# Mutating a nanobody against a bacterial thioredoxin family protein

The target was a bacterial protein of the thioredoxin family, possibly a single domain of it. Its binding site combined helical surface with neighboring loops, offering both nonpolar side chains and exposed backbone. The binder was a 122-residue nanobody.

Target sequence: MAPKSGAAIQVMGTGCASCHTLLENTQEAVRSLGLNVDVEYVQDMATIAGYGVMSLPALVVHGKVVSTGKVLKPAQIEALLKDGKE

Starting nanobody: EVQLQASGGGLVQAGGSLRLSCAASGSISSVDSMAWYRQSPGKERELVAKSRRGRLTYADSVKGRFTISNDAAKNTVDLQMNSLKPEDTAVYYCNAVFRSRRGDYYTFSFVWGQGTQVTVSS

Residues are numbered sequentially along each chain, not by an antibody scheme. All structures and binding outcomes here were computed, and none was measured.

At the start, the binder's CDR3 loop ran across the site, from target Ser18 and Gly69 to Val71 on one side to target Met54 and Leu56. Binder framework residues Tyr37, Arg45 and Trp112 met the target helix around Ala46. Each trial mutated the best design so far, called the reference.

## Trial 1: R52H + F110L

R52H + F110L was predicted to stabilize the complex greatly, and became the reference. In CDR2, Arg52 had only grazed target Thr14, and histidine made no lasting contact. In CDR3, Leu110 kept phenylalanine's backbone hydrogen bond to target Met54 and its packing on Met45, Met54 and Leu56, but gave up Ile48 and Val53. Binder Tyr37 gained a hydrogen bond to the target Met45 backbone. The smaller leucine may have seated better, though neither mutation was tested alone.

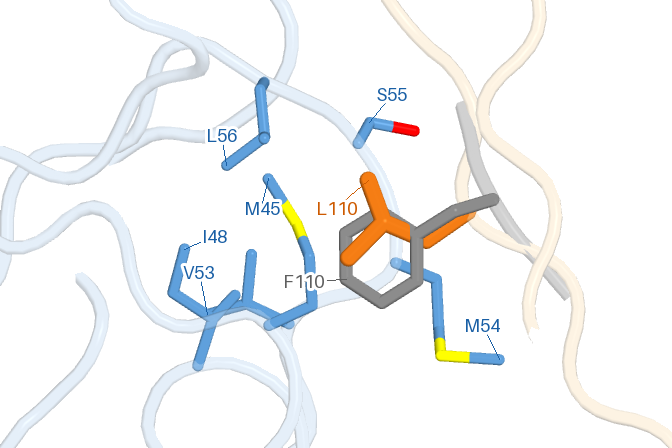
F110L near target Met45, Met54 and Leu56, with the old side chain gray, the new one orange and target residues blue. These views use one predicted model apiece and draw its polar contacts as dashes; a bond that most other predictions lack is treated as absent in the text.

## Trial 2: R102N + Y105R

Against the reference, R102N + Y105R gave weaker predicted binding. Arg102 had hydrogen-bonded to the target Gly69 backbone, while Tyr105 had packed on target Ser18 and Val71 and bonded to the Val71 backbone. Neither replacement held a contact, and new contacts elsewhere apparently did not compensate.

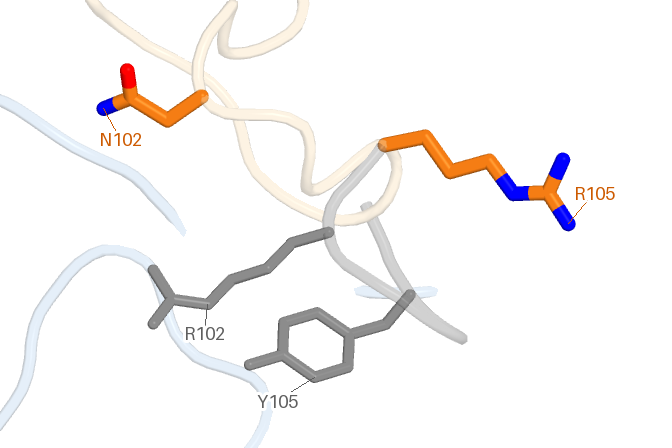
Y105R and R102N, with the old binder laid onto the new pose and no target residue near enough to draw.

## Trial 3: Y105M

Introducing Y105M brought a large decline in predicted binding. Methionine still lay against target Ser18 and Val71 but lost the hydrogen bond to Val71. Either the hydroxyl or the flat, rigid ring could have been what was missed.

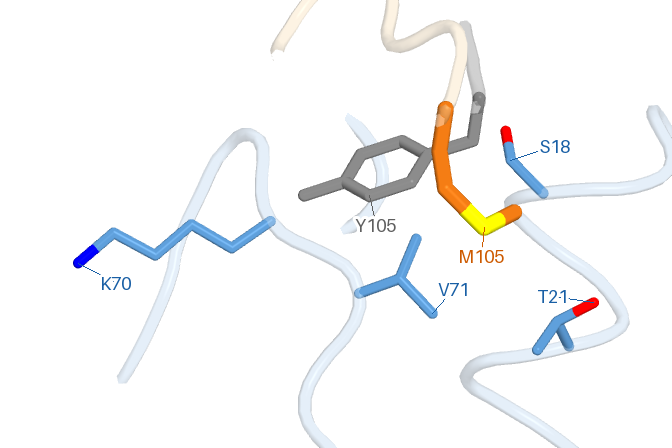
Y105M beside target Ser18, Lys70 and Val71.

## Trial 4: Y106D

Y106D stabilized the modelled complex and was carried forward. Both residues hydrogen-bonded to target Ser18 through their backbone, so the contacts did not explain the gain. A small, charged side chain may simply suit a position that did no steady packing.

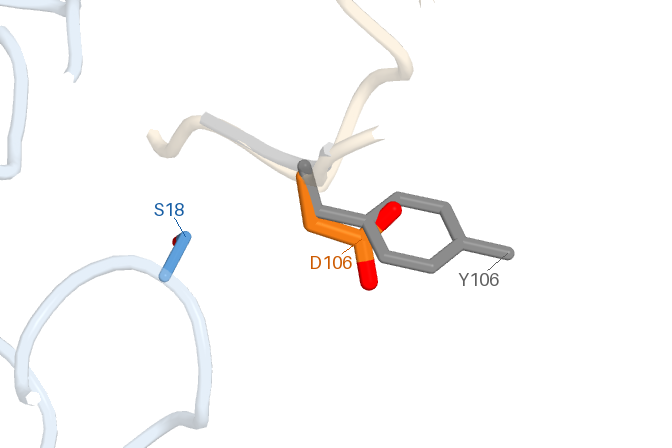
Y106D beside target Ser18.

## Trial 5: T107Y

T107Y was computed to be about equivalent to the reference, which stayed in place. Tyrosine extended threonine's packing from target Gly69 to Lys70 and Val71. Meanwhile, binder Tyr105 gained target Thr21 but lost Lys70 and its hydrogen bond to Val71, suggesting that the two rings competed for one surface.

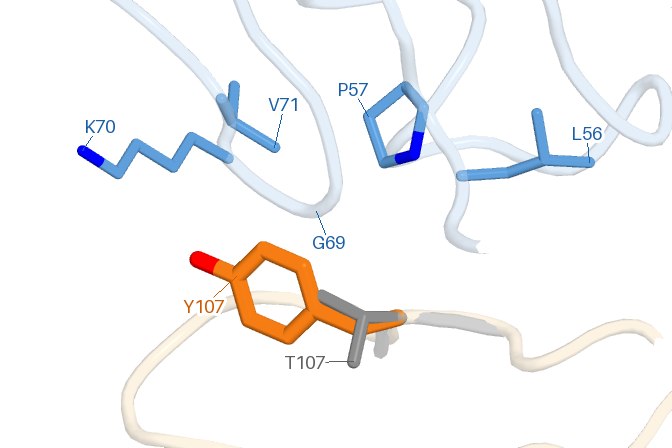
T107Y near target Gly69, Lys70 and Val71.

## Trial 6: R102G

With R102G, predicted binding hardly shifted. Glycine gave up the hydrogen bond to target Gly69 and the packing on Lys70, but also removed a positive charge near that lysine. These effects may have cancelled, and the result pointed to Y105R as the likelier cost in trial 2.

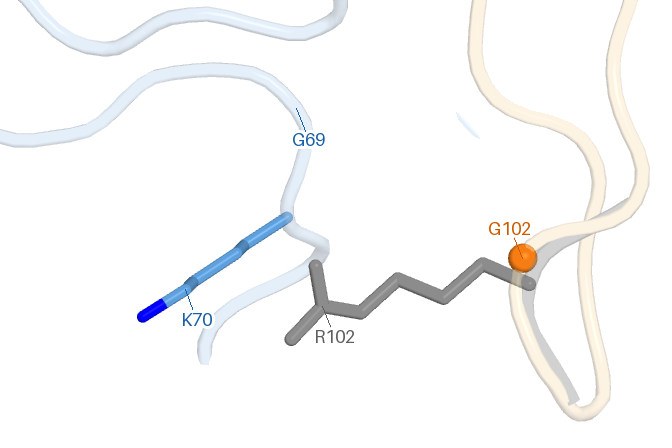
R102G near target Gly69 and Lys70.

## Trial 7: V97F

V97F was predicted to destabilize the complex severely. Val97, in CDR3, had rested against target Met45, whereas the phenylalanine variant could not be placed reliably on the target. The ring was probably too bulky for this spot.

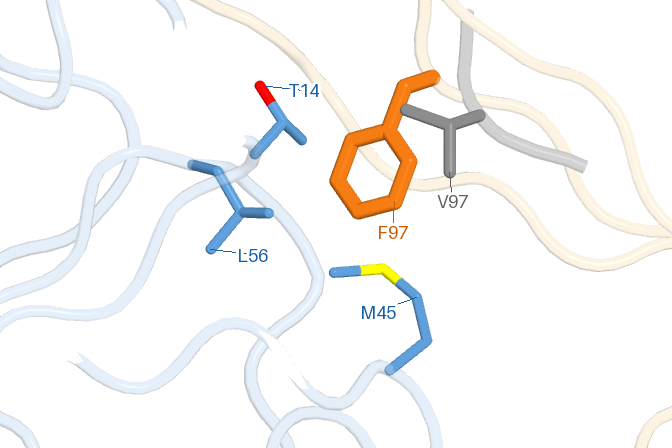
V97F near target Thr14, Met45 and Leu56.

## Trial 8: D106Y + L110I

Compared with the reference, D106Y + L110I was roughly equivalent in predicted binding and was not kept. Tyr106 retained the backbone bond to target Ser18, and Ile110 reproduced leucine's contacts with target Met45, Met54 and Leu56. Because tyrosine had earlier trailed aspartate, isoleucine may have offset a loss, but it was not tested alone.

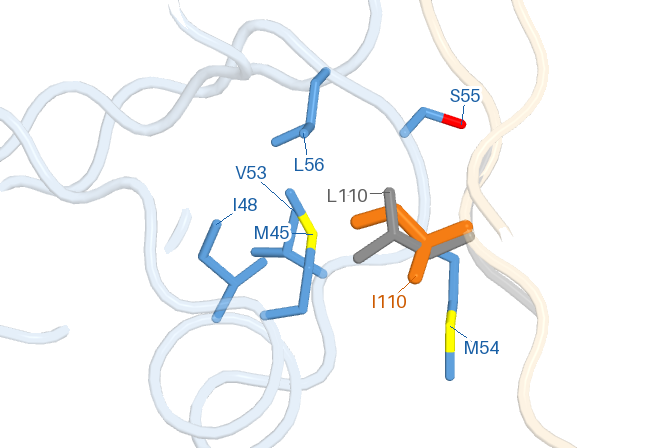
L110I among target Met45, Met54 and Leu56.

## Trial 9: T107D + L110F

Introducing T107D + L110F produced a steep decline in predicted binding, and no dependable binding geometry emerged. Aspartate put a charge where threonine had packed on target Gly69, and phenylalanine restored bulk beside target Met45, Met54 and Leu56. Either could have been responsible.

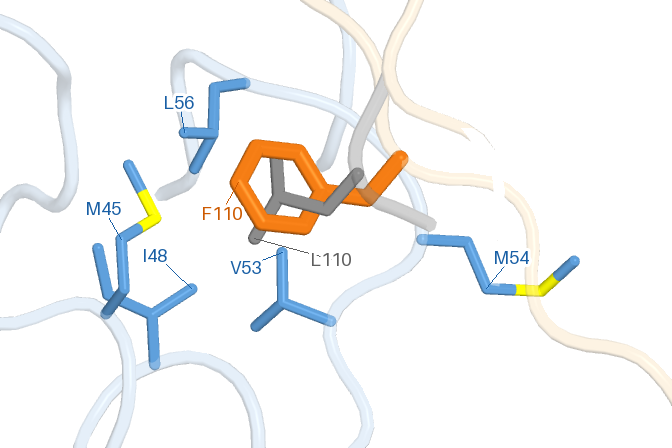
L110F among target Met45, Met54 and Leu56.

## Trial 10: Y105G + D106G

Y105G + D106G greatly destabilized the modelled complex. Gly106 kept the backbone bond to target Ser18, but Gly105 lost all of tyrosine's contacts with target Ser18, Lys70 and Val71. Adjacent glycines may also have made the loop more flexible and costlier to order.

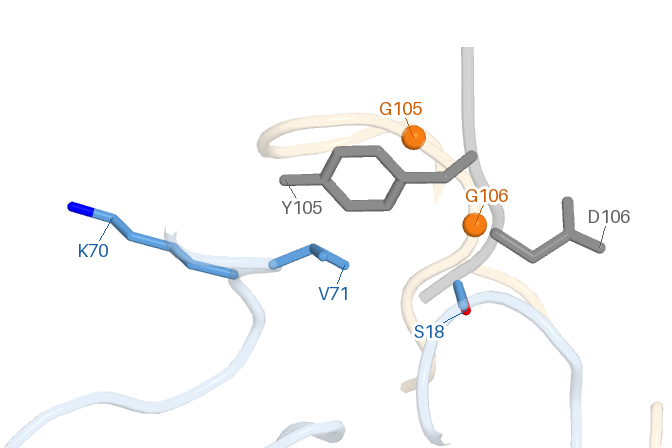
Y105G and D106G near target Ser18, Lys70 and Val71.

## Trial 11: T107I

T107I was about level with the reference in predicted binding and was set aside. Isoleucine sat on target Gly69 just as threonine had, so the threonine hydroxyl seemed dispensable.

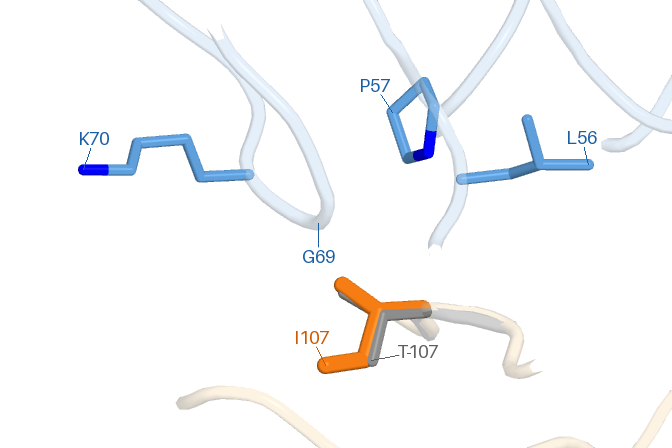
T107I near target Pro57, Gly69 and Lys70.

## Trial 12: Y105F

Introducing Y105F brought no real shift in predicted binding, so tyrosine stayed. Phenylalanine packed on target Ser18 and Val71 while losing Lys70 and the hydrogen bond to Val71. Methionine had touched the same two residues and fared much worse, which suggested that the aromatic ring mattered more than the hydroxyl.

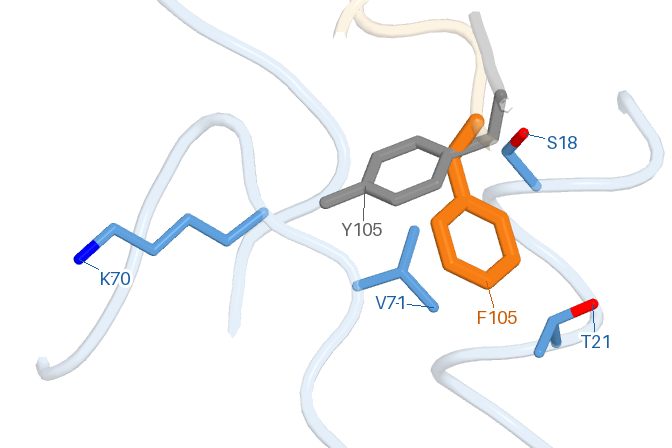
Y105F beside target Ser18, Lys70 and Val71.

## Trial 13: F108W

F108W was predicted to destabilize the complex. Phe108 had nestled among target Thr14, Cys16, Cys19 and Leu56. Tryptophan preserved the backbone bond to Leu56 but packed only on Thr14 and Cys16, as though the larger ring could not settle as deeply.

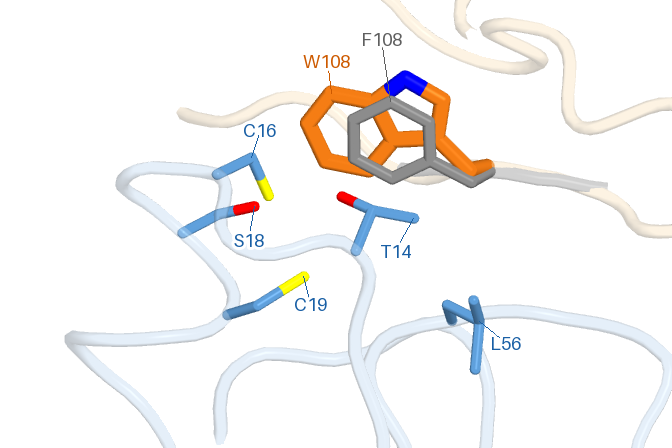
F108W among target Thr14, Cys16, Cys19 and Leu56.

## Trial 14: L110M

Against the reference, L110M gave stronger predicted binding, and it was adopted. Methionine kept the packing on target Met45 and Met54 and the backbone bond to Met54, while trading Leu56 for Ile48. Binder Tyr37 also gained a hydrogen bond to target Asp44. A flexible, unbranched chain plausibly fitted this nonpolar patch more closely.

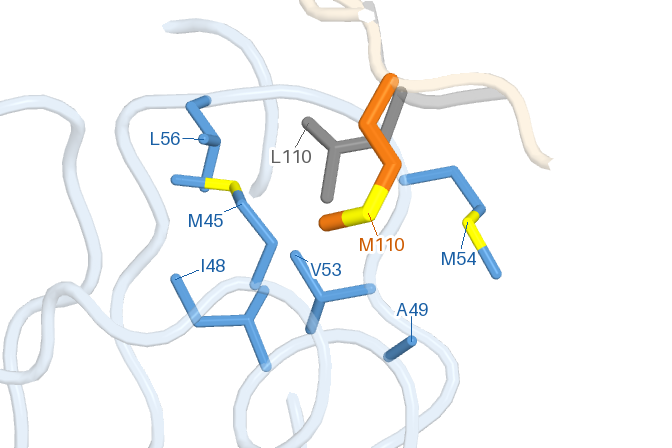
L110M among target Met45, Ile48 and Met54.

## Trial 15: R102Q

With R102Q, computed binding stayed about the same, and arginine was retained. Glutamine only brushed target Gly69, losing the hydrogen bond there and the packing on Lys70. As with glycine, arginine's contacts appeared to add little overall.

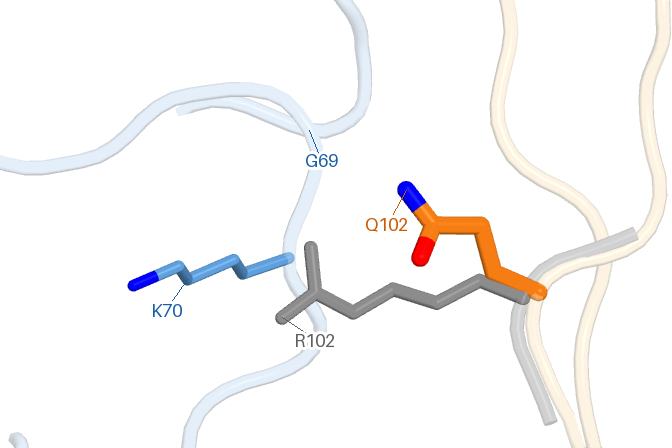
R102Q near target Gly69 and Lys70.

## Trial 16: R53L + V97T

R53L + V97T left the predicted stability of the complex essentially unchanged and was not carried forward. In CDR2, Leu53 skimmed target Cys16 as arginine had. Thr97, close to valine in size and shape, kept target Met45 and added Thr14, consistent with a position that preferred a small side chain.

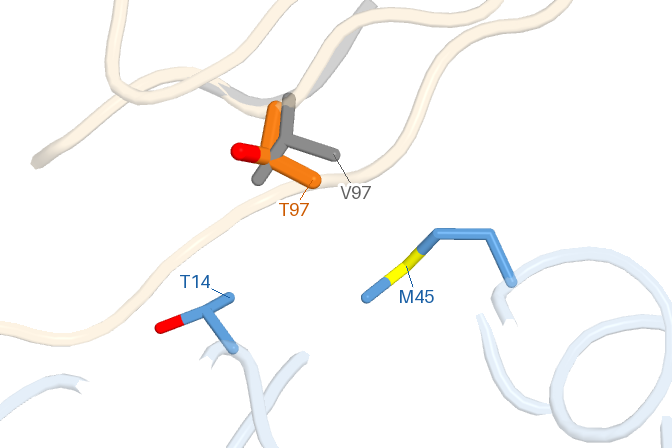
V97T beside target Thr14 and Met45.

## Trial 17: D104Y + M110F

Relative to the reference, D104Y + M110F gave much weaker predicted binding. Neither residue at binder position 104 held a target contact. Phe110 added target Val53 and Leu56 but lost the backbone bond to Met54. Binder Tyr37 also lost its bond to target Asp44, and binder Trp112 left target Met54. The ring may have wedged the surfaces apart, although an effect of D104Y could not be excluded.

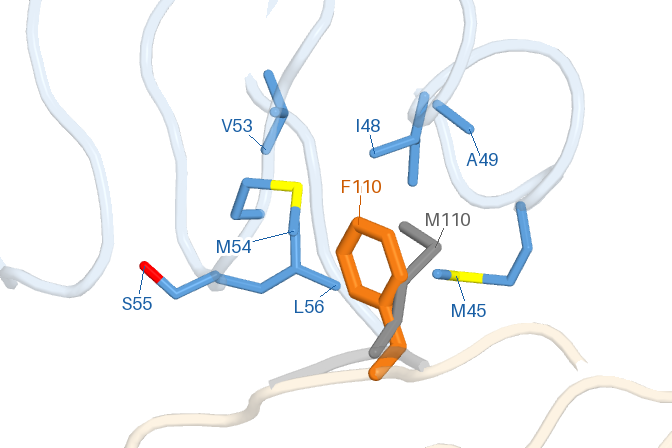
M110F among target Met45, Val53, Met54 and Leu56.

## Trial 18: S109W

Introducing S109W made little difference to predicted binding, and serine stayed. Both side chains only grazed target Met54 and Ser55, so this position probably pointed away from the interface.

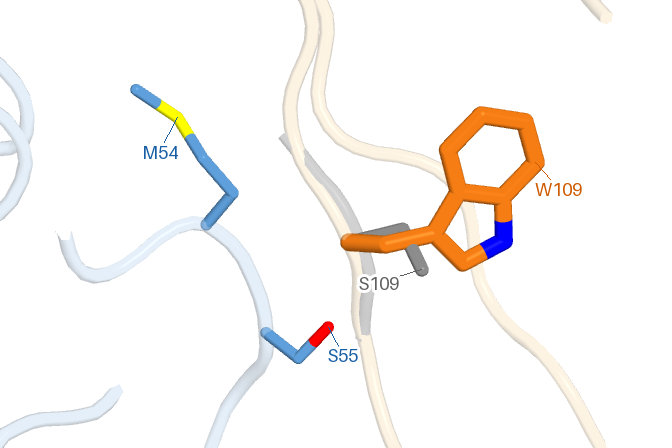
S109W near target Met54 and Ser55.

## The final design

The best design came from trial 14 and differed from the start by R52H + Y106D + F110M. It was predicted to bind far better than the starting nanobody, with a confidently modelled interface.

Final nanobody: EVQLQASGGGLVQAGGSLRLSCAASGSISSVDSMAWYRQSPGKERELVAKSHRGRLTYADSVKGRFTISNDAAKNTVDLQMNSLKPEDTAVYYCNAVFRSRRGDYDTFSMVWGQGTQVTVSS

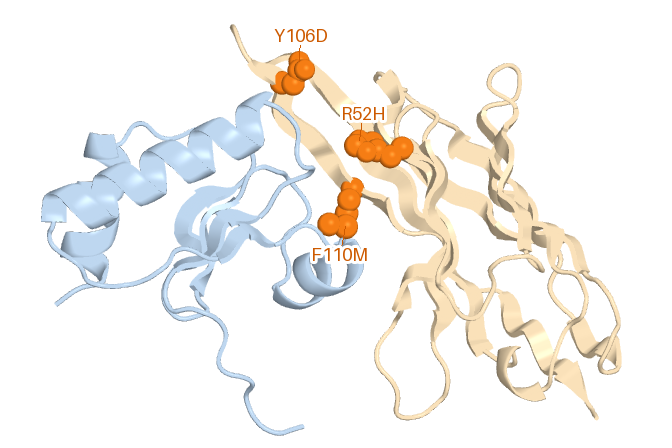
The final complex, with the target pale blue, the binder pale orange and the side chains that differ from the start as orange spheres.

## What this target wants from a binder

The predictions favored a CDR3 anchored by backbone hydrogen bonds, from binder positions 106, 108 and 110 to target Ser18, Leu56 and Met54. Binder Tyr37, Arg45 and Trp112 supported it against the helix around target Ala46, though they were never mutated.

Among side chains, the models favored tyrosine or phenylalanine at binder position 105, against target Ser18 and Val71, and phenylalanine at 108, beside the target's cysteines. They preferred methionine to leucine at 110, on the target Met45 patch, a small residue at 97, and aspartate over tyrosine at 106. Positions 102 and 109 were tolerant, as was 107 for the uncharged residues tried.

The predictions argued against removing the ring at 105 or adding bulk at 97 or 108. They also disfavored phenylalanine at 110 and possibly aspartate at 107, though these were only changed alongside other mutations. Overall, they rewarded side chains that fitted the available space more than those that touched the most target residues.